The target is an SCP2 domain-containing protein from a Candidatus Bathyarchaeota archaeon, and the sequence used may be a single domain of it.

Target sequence: MTNDIHKFAQEIRAEAEKAIKIELSKMPFLELGLRIFMPLTINIVADQQAVSLTFLKDGNVQLDEHVSANPDIVIQADFETLKSLYHTRDRNHFAQAEKDGKIKITSHSWKGQQGETRIRELFSS

Starting binder sequence: SEEVRRIDREIRRLIRRLRREFPSPEADDIAAIFEEVFEQTPDNAEIRRILLRLLEDALEYFERRAR

Computed backbone of the complex, before any changes:
Amino acid sequence: MTNDIHKFAQEIRAEAEKAIKIELSKMPFLELGLRIFMPLTINIVADQQAVSLTFLKDGNVQLDEHVSANPDIVIQADFETLKSLYHTRDRNHFAQAEKDGKIKITSHSWKGQQGETRIRELFSS
Amino acid sequence: SEEVRRIDREIRRLIRRLRREFPSPEADDIAAIFEEVFEQTPDNAEIRRILLRLLEDALEYFERRAR
């Protein structure tokens, strides 16, 4: 057992909070999006480890060391794949990984479907 | 304006449709959020078009789920 996924997820949490707060200062319409789409909960499942991230209406991101029972999105990949995709952020690399079944992203709500599209835009579109 | 009034009528119609045709905790929550945001949004056509498009997308999602 390692805390590697927790450390990785904490980096994601911190980067996401920073990005959201920067975008809020530039795009007033983002506030409308937060009101409609948040809270948004993502389960990240890697090998034998799992965490959840909850994006809140105030732009904060909460990290929990367990999965949520009712996530909006589930991301499933082995940990090395997850790290590689996050650090490279190359749309071709992501598209190939998804095509190869190395990463699976599923939505479980209308909010999740909207968030899934955004995740794919960051890494593959 | 006339455009804004038309969009407002359609938004209200779709919120009612969402509640009536797809009764569920998720749809009820979505309907309530759209209703709250709609009531708090001033007379801005661009914002109202965005709300309408999002609401249409939400209805389409529930229609697919119901199949």

The site combines two helical stretches of the target, one carrying L32, R35, I36 and F37, the other W110, Q113 and Q114, with neighbouring loops. The starting design, a 67-residue minibinder, meets it through helices 2 and 3 and serves as the first reference, the best design so far on which each variant is built. All structures and effects here are computed from a model of the interface, not measured.

## Variant 1: Y61N

Binder Y61, on helix 3, lies against target S109, W110 and Q113. With Y61N, predicted affinity falls sharply, and the model cannot place the binder with confidence. A small amide probably cannot cover the surface the ring does.

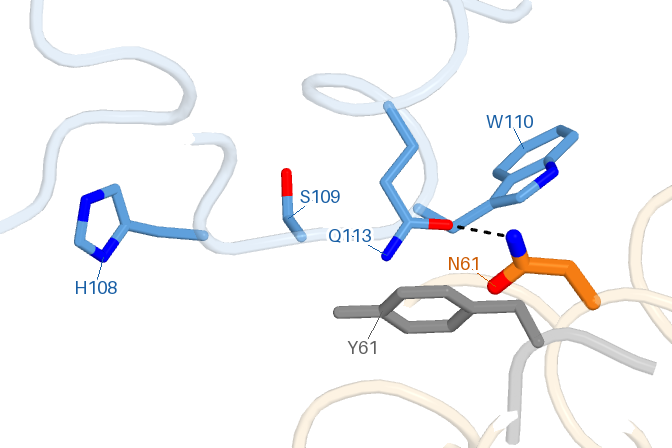
Y61N beside target H108, S109, W110 and Q113, with the old side chain gray, the new one orange and target residues blue. Here and below, any dashes link polar atoms that lie close in one sampled model; some don't hold up in repeat predictions, and the text doesn't count them.

## Variant 2: L54A

L54A trims a helix 3 leucine that rests on target F37. The variant is predicted to bind far worse and has no reliable pose. A methyl group may leave too much empty space here.

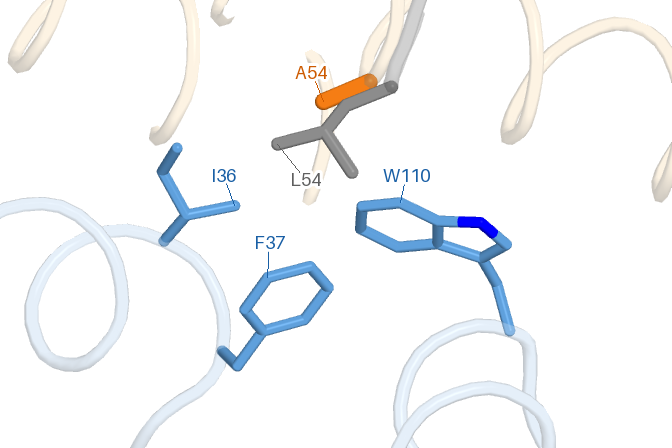
L54A with target I36, F37 and W110.

## Variant 3: I33D

Binder I33, on helix 2, touches target I36. I33D is expected to enhance affinity and becomes the reference. The aspartate forms a salt bridge with target K57, which seems to outweigh losing both the hydrophobic contact and the hydrogen bond from binder R64 to target Q113.

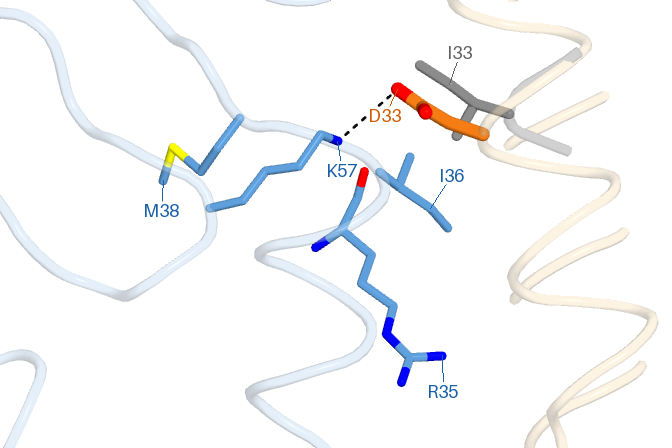
I33D with target R35, I36, M38 and K57.

## Variant 4: E36D

E36D shortens a helix 2 acid that has no persistent target contact. Predicted affinity is essentially unchanged, and the reference stays. The aspartate finds no partner either, and a new contact between binder L51 and target L32 brings no evident gain.

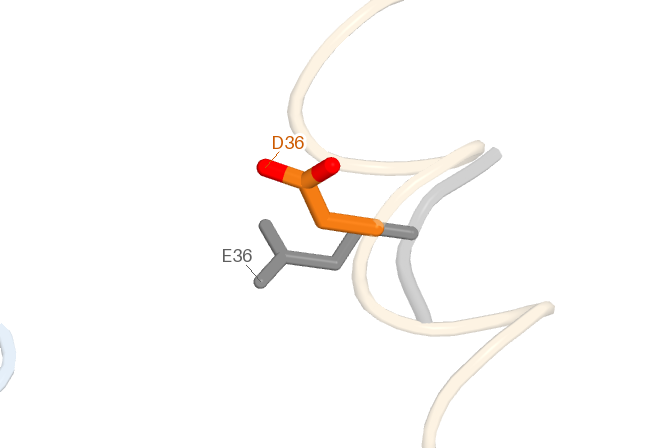
E36D, with no target residue close enough to draw.

## Variant 5: E26S

Binder E26, on helix 2, sits against target S109 and hydrogen bonds to the backbone of W110. E26S is predicted to impair binding. Serine keeps neither contact, presumably because it is too short to reach.

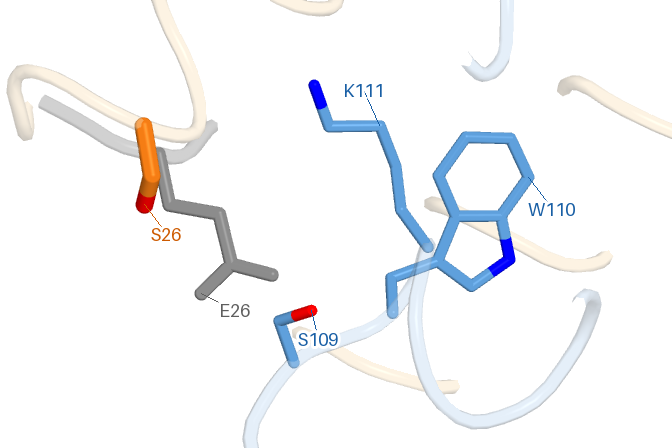
E26S with target S109, W110 and K111.

## Variant 6: E26Q, I30V, F34L, L51M

Here binder E26 contacts target S109 and W110, I30 rests on W110, F34 spans target I36 and W110, and L51 grazes I36. Together the mutations are expected to reduce affinity. Binder Q26 and V30 preserve the old contacts, but L34 loses target W110 and M51 has no stable partner. Binder L54 now reaches W110, apparently without making up the difference.

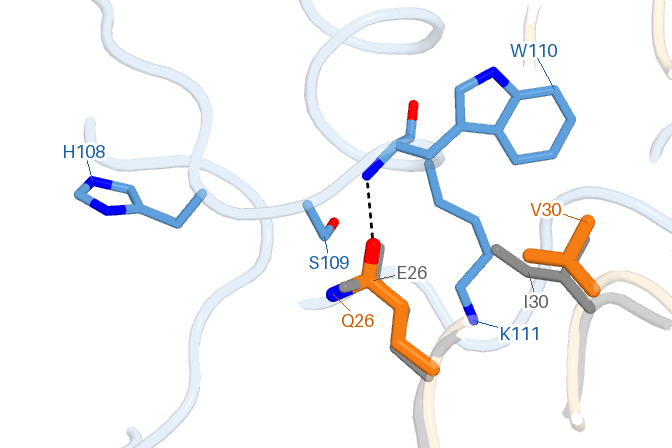
E26Q and I30V with target H108, S109, W110 and K111.

## Variant 7: D33N, F34K, A58S, Y61G

These mutations replace the binder's partner for target K57 (D33) and residues that lie against target W110 (F34, A58, Y61). The variant is predicted to bind much worse, with no dependable pose. Losing an acid and both aromatic rings is a plausible cause, though their shares cannot be separated.

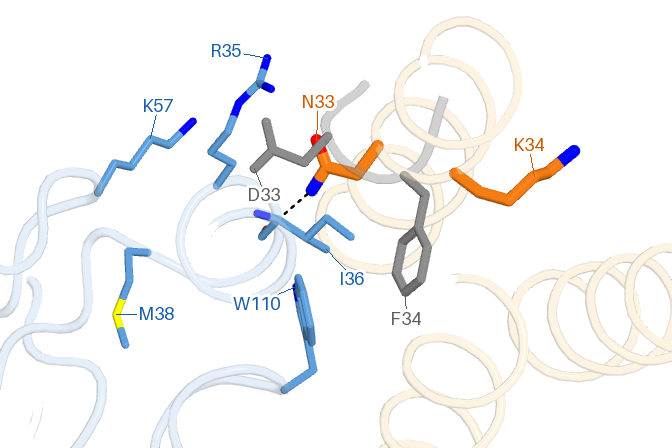
D33N and F34K with target R35, I36, M38, K57 and W110.

## Variant 8: I30V, D33T, Q40D, I47V

In the reference, binder I30 touches target W110, D33 pairs with K57, Q40 hydrogen bonds to R35, and I47 touches F29. Predicted affinity holds about level, so the reference is kept. Both new valines retain their contacts. Binder T33 trades the salt bridge for packing on target I36, which binder V37 no longer touches, while D40 forms a salt bridge with target R35. One ion pair may be compensating for the other.

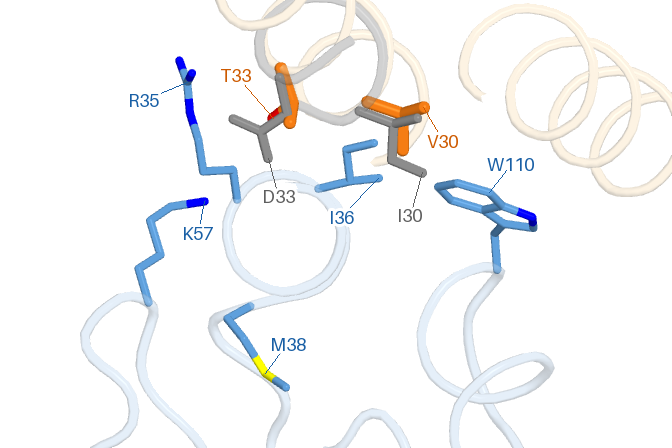
D33T and I30V with target R35, I36, M38, K57 and W110.

## Variant 9: E26G, V37I, I47R, Y61F

Binder E26 and Y61 flank target S109 and W110, V37 rests on target R35 and I36, and I47 on F29. The combination is predicted to impair binding severely, and no clear pose emerges. Glycine removes the side chain at 26 and arginine brings charge to a hydrophobic contact, so the milder V37I and Y61F cannot be judged.

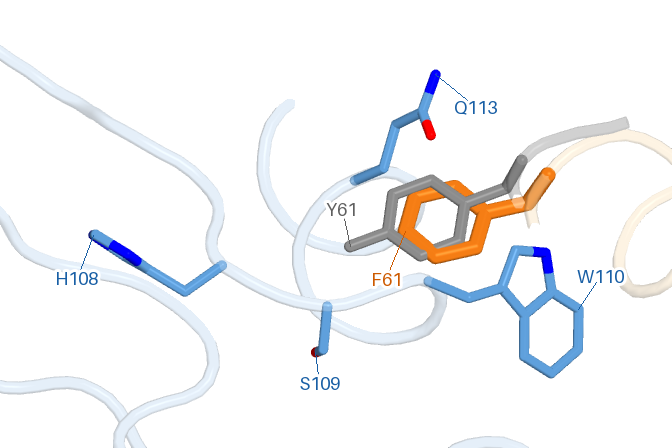
Y61F with target H108, S109, W110 and Q113.

## Variant 10: E26S, I30L, D33W, V37L

All of these lie on helix 2, where binder E26 and I30 meet target W110, D33 meets K57, and V37 meets R35 and I36. Predicted affinity drops steeply, and the binder's placement is uncertain. E26S is already unfavorable alone, and tryptophan at 33 probably adds crowding while removing the charge.

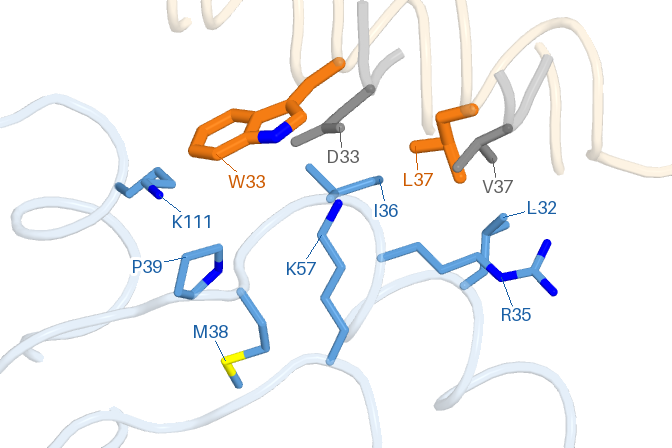
D33W and V37L with target L32, R35, I36, M38, P39, K57 and K111.

## Variant 11: L51N

L51N puts an amide in place of a helix 3 leucine that only brushes target I36. It is expected to reduce affinity. The asparagine brushes I36 too, and binder P42 gains a contact with target F29, so the contacts do not explain the loss. The leucine may help hold the binder's helices together.

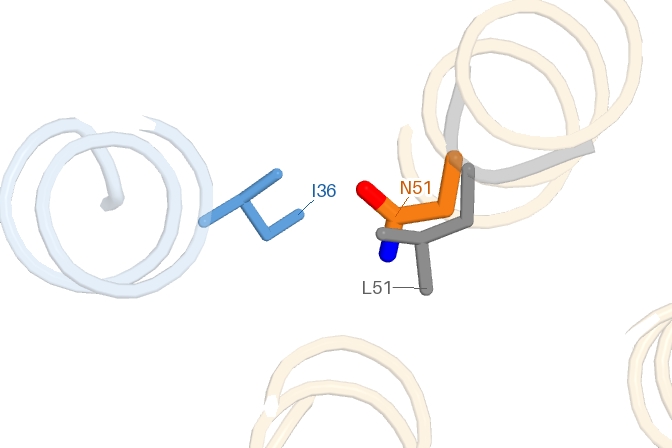
L51N with target I36.

## Variant 12: D33E

D33E lengthens the binder acid paired with target K57 by one methylene. The variant is predicted to bind worse, although the salt bridge survives and binder R64 regains its hydrogen bond to target Q113. Charge alone is apparently not enough, and the longer, more flexible chain may fit less well.

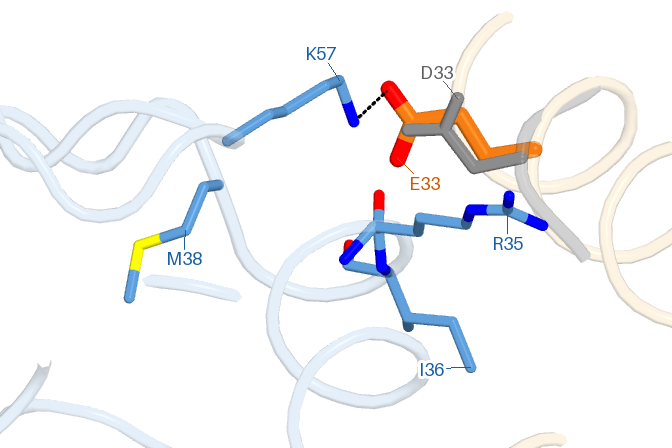
D33E with target R35, I36, M38 and K57.

## Variant 13: F34L, V37P, L54K, A58L

Binder F34, V37, L54 and A58 form a nonpolar patch against target R35, I36, F37 and W110. These mutations are expected to reduce affinity greatly, and the model settles on no trustworthy pose. Proline within a helix, lysine beside target F37 and extra bulk against W110 could each contribute.

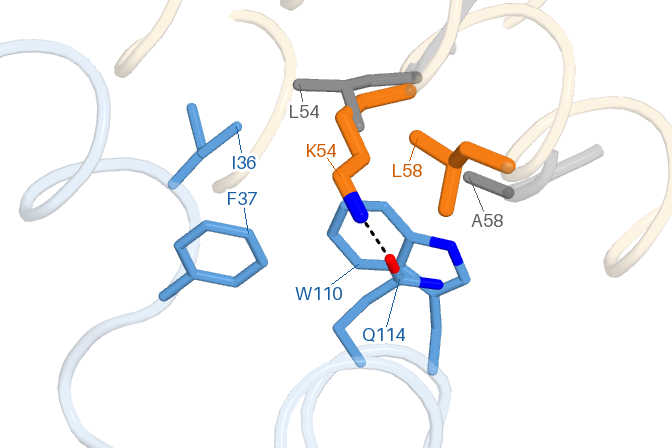
L54K and A58L with target I36, F37, W110 and Q114.

## Variant 14: E26F, F34W, Y61F, F62M

Binder E26, F34 and Y61 all contact target W110, while F62 has no lasting target contact. Predicted affinity falls a long way, and the pose is unreliable. Phenylalanine at 26 cannot make the backbone hydrogen bond, and tryptophan at 34 may be too large, but neither is tested alone.

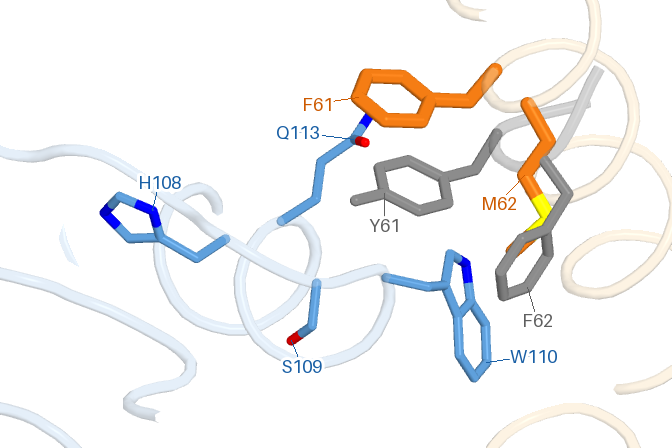
Y61F and F62M, laid onto the earlier design's pose, with target H108, S109, W110 and Q113.

## Variant 15: L54N

L54N swaps the binder leucine on target F37 for a polar residue of similar size. It is predicted to improve binding and becomes the reference. The asparagine only skims target F37 and W110, and binder I47 loses target F29, so the contacts offer no clear reason. Given the alanine result, this position may need some volume more than it needs hydrophobicity.

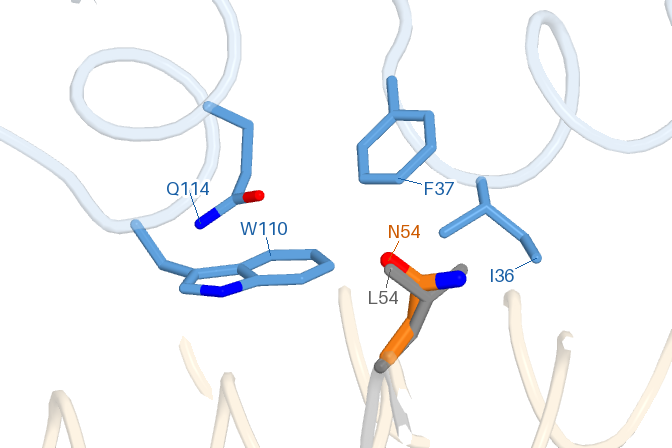
L54N with target I36, F37, W110 and Q114.

## Variant 16: F34L

Binder F34 bridges target I36 and W110. With F34L alone, predicted affinity falls. Leucine keeps I36 but loses W110, as in variant 6, and binder I47's renewed contact with target F29 does not rescue it. The ring's reach to the tryptophan likely matters.

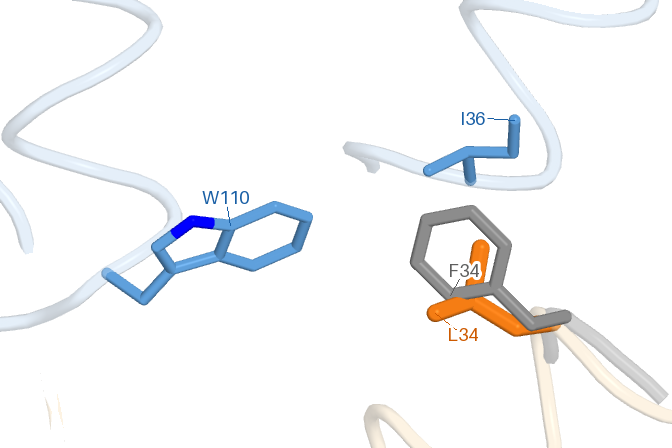
F34L with target I36 and W110.

## Variant 17: D33Q

D33Q replaces the binder acid facing target K57 with a longer, neutral amide. The variant is predicted to bind far worse. Glutamine hydrogen bonds to target K111 instead, and binder V37 loses target L32. It probably combines the awkward length of glutamate with the loss of the salt bridge.

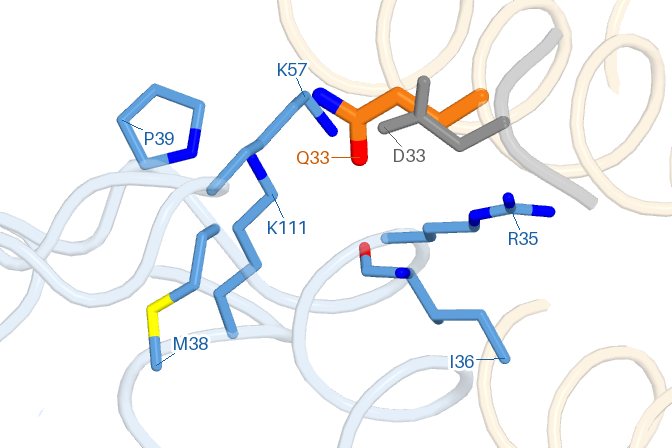
D33Q with target R35, I36, M38, P39, K57 and K111.

## Variant 18: A32D, Q40D, N44F, D57S

Binder A32 and the loop residue N44 have no regular target contact, Q40 hydrogen bonds to target R35, and D57 to target W110 and Q114. Predicted affinity rises, and all four mutations enter the reference. Binder D40 packs against target R35 and forms a salt bridge with it, S57 keeps the hydrogen bonds, and D32 and F44 stay clear of the target. The added ion pair is an attractive explanation, but no variant isolates it.

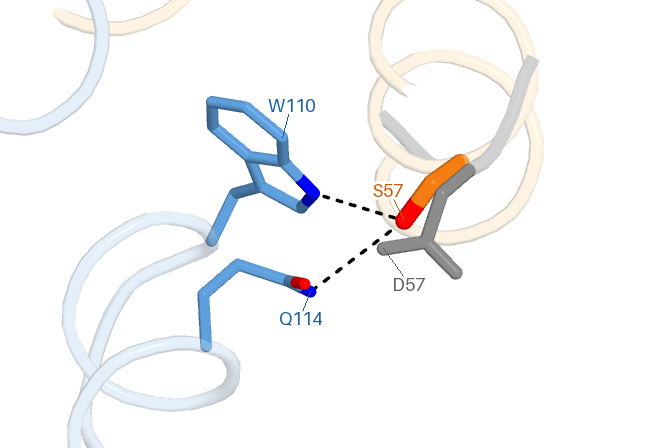
D57S with target W110 and Q114.

## Variant 19: F34N, D40E, S57A, Y61I

Binder F34 and Y61 lie against target W110, S57 hydrogen bonds to W110 and Q114, and D40 pairs with R35. This set is predicted to impair binding heavily, leaving no convincing pose. Removing both rings and the serine hydroxyl probably strips away much of the hold on the tryptophan.

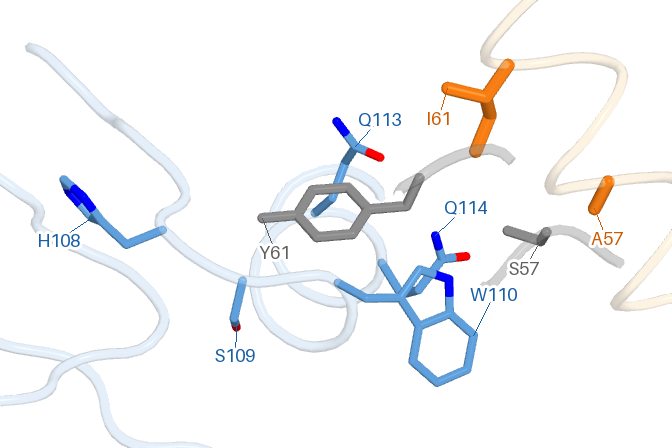
Y61I and S57A, laid onto the earlier design's pose, with target H108, S109, W110, Q113 and Q114.

## What the predictions favor

The best design is variant 18, carrying A32D, I33D, Q40D, N44F, L54N and D57S. It is predicted to bind far better than the start, with a confidently modelled interface.

Final binder sequence: SEEVRRIDREIRRLIRRLRREFPSPEADDIADDFEEVFEDTPDFAEIRRILLRNLESALEYFERRAR

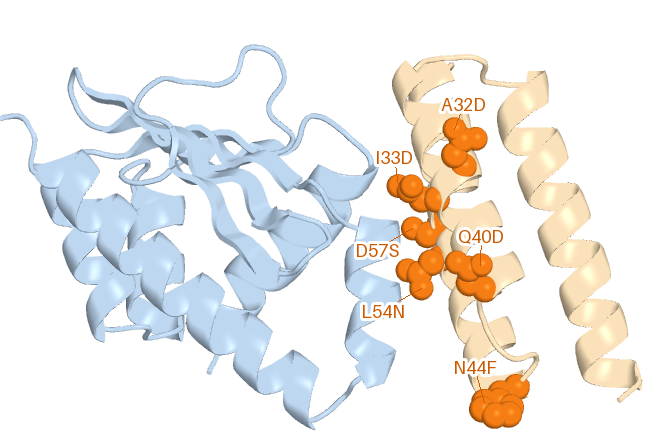
The final complex, with the target pale blue, the binder pale orange and side chains that differ from the start as orange spheres.

The predictions favor a binder that surrounds target W110. That means aromatic rings at binder 34 and 61, an aliphatic residue at 30 and alanine at 58. It also means a side chain at 26 long enough to hydrogen bond to the tryptophan's backbone, and a small hydrogen-bonding residue at 57 for target W110 and Q114. Nearby, binder V37 covers target L32, R35 and I36.

The target's basic residues call for acids. Aspartate at binder 33 suits target K57 better than glutamate or glutamine does, and in the final model binder D40 and the unchanged E36 both form salt bridges with target R35. On helix 3, the predictions prefer leucine to asparagine at binder 51, but the reverse at 54.

The changes to avoid are losing the ring at binder 34 or 61, shrinking 26 to serine or 54 to alanine, and lengthening 33. Every variant that alters Y61 is predicted to bind far worse, although only asparagine is tested there alone.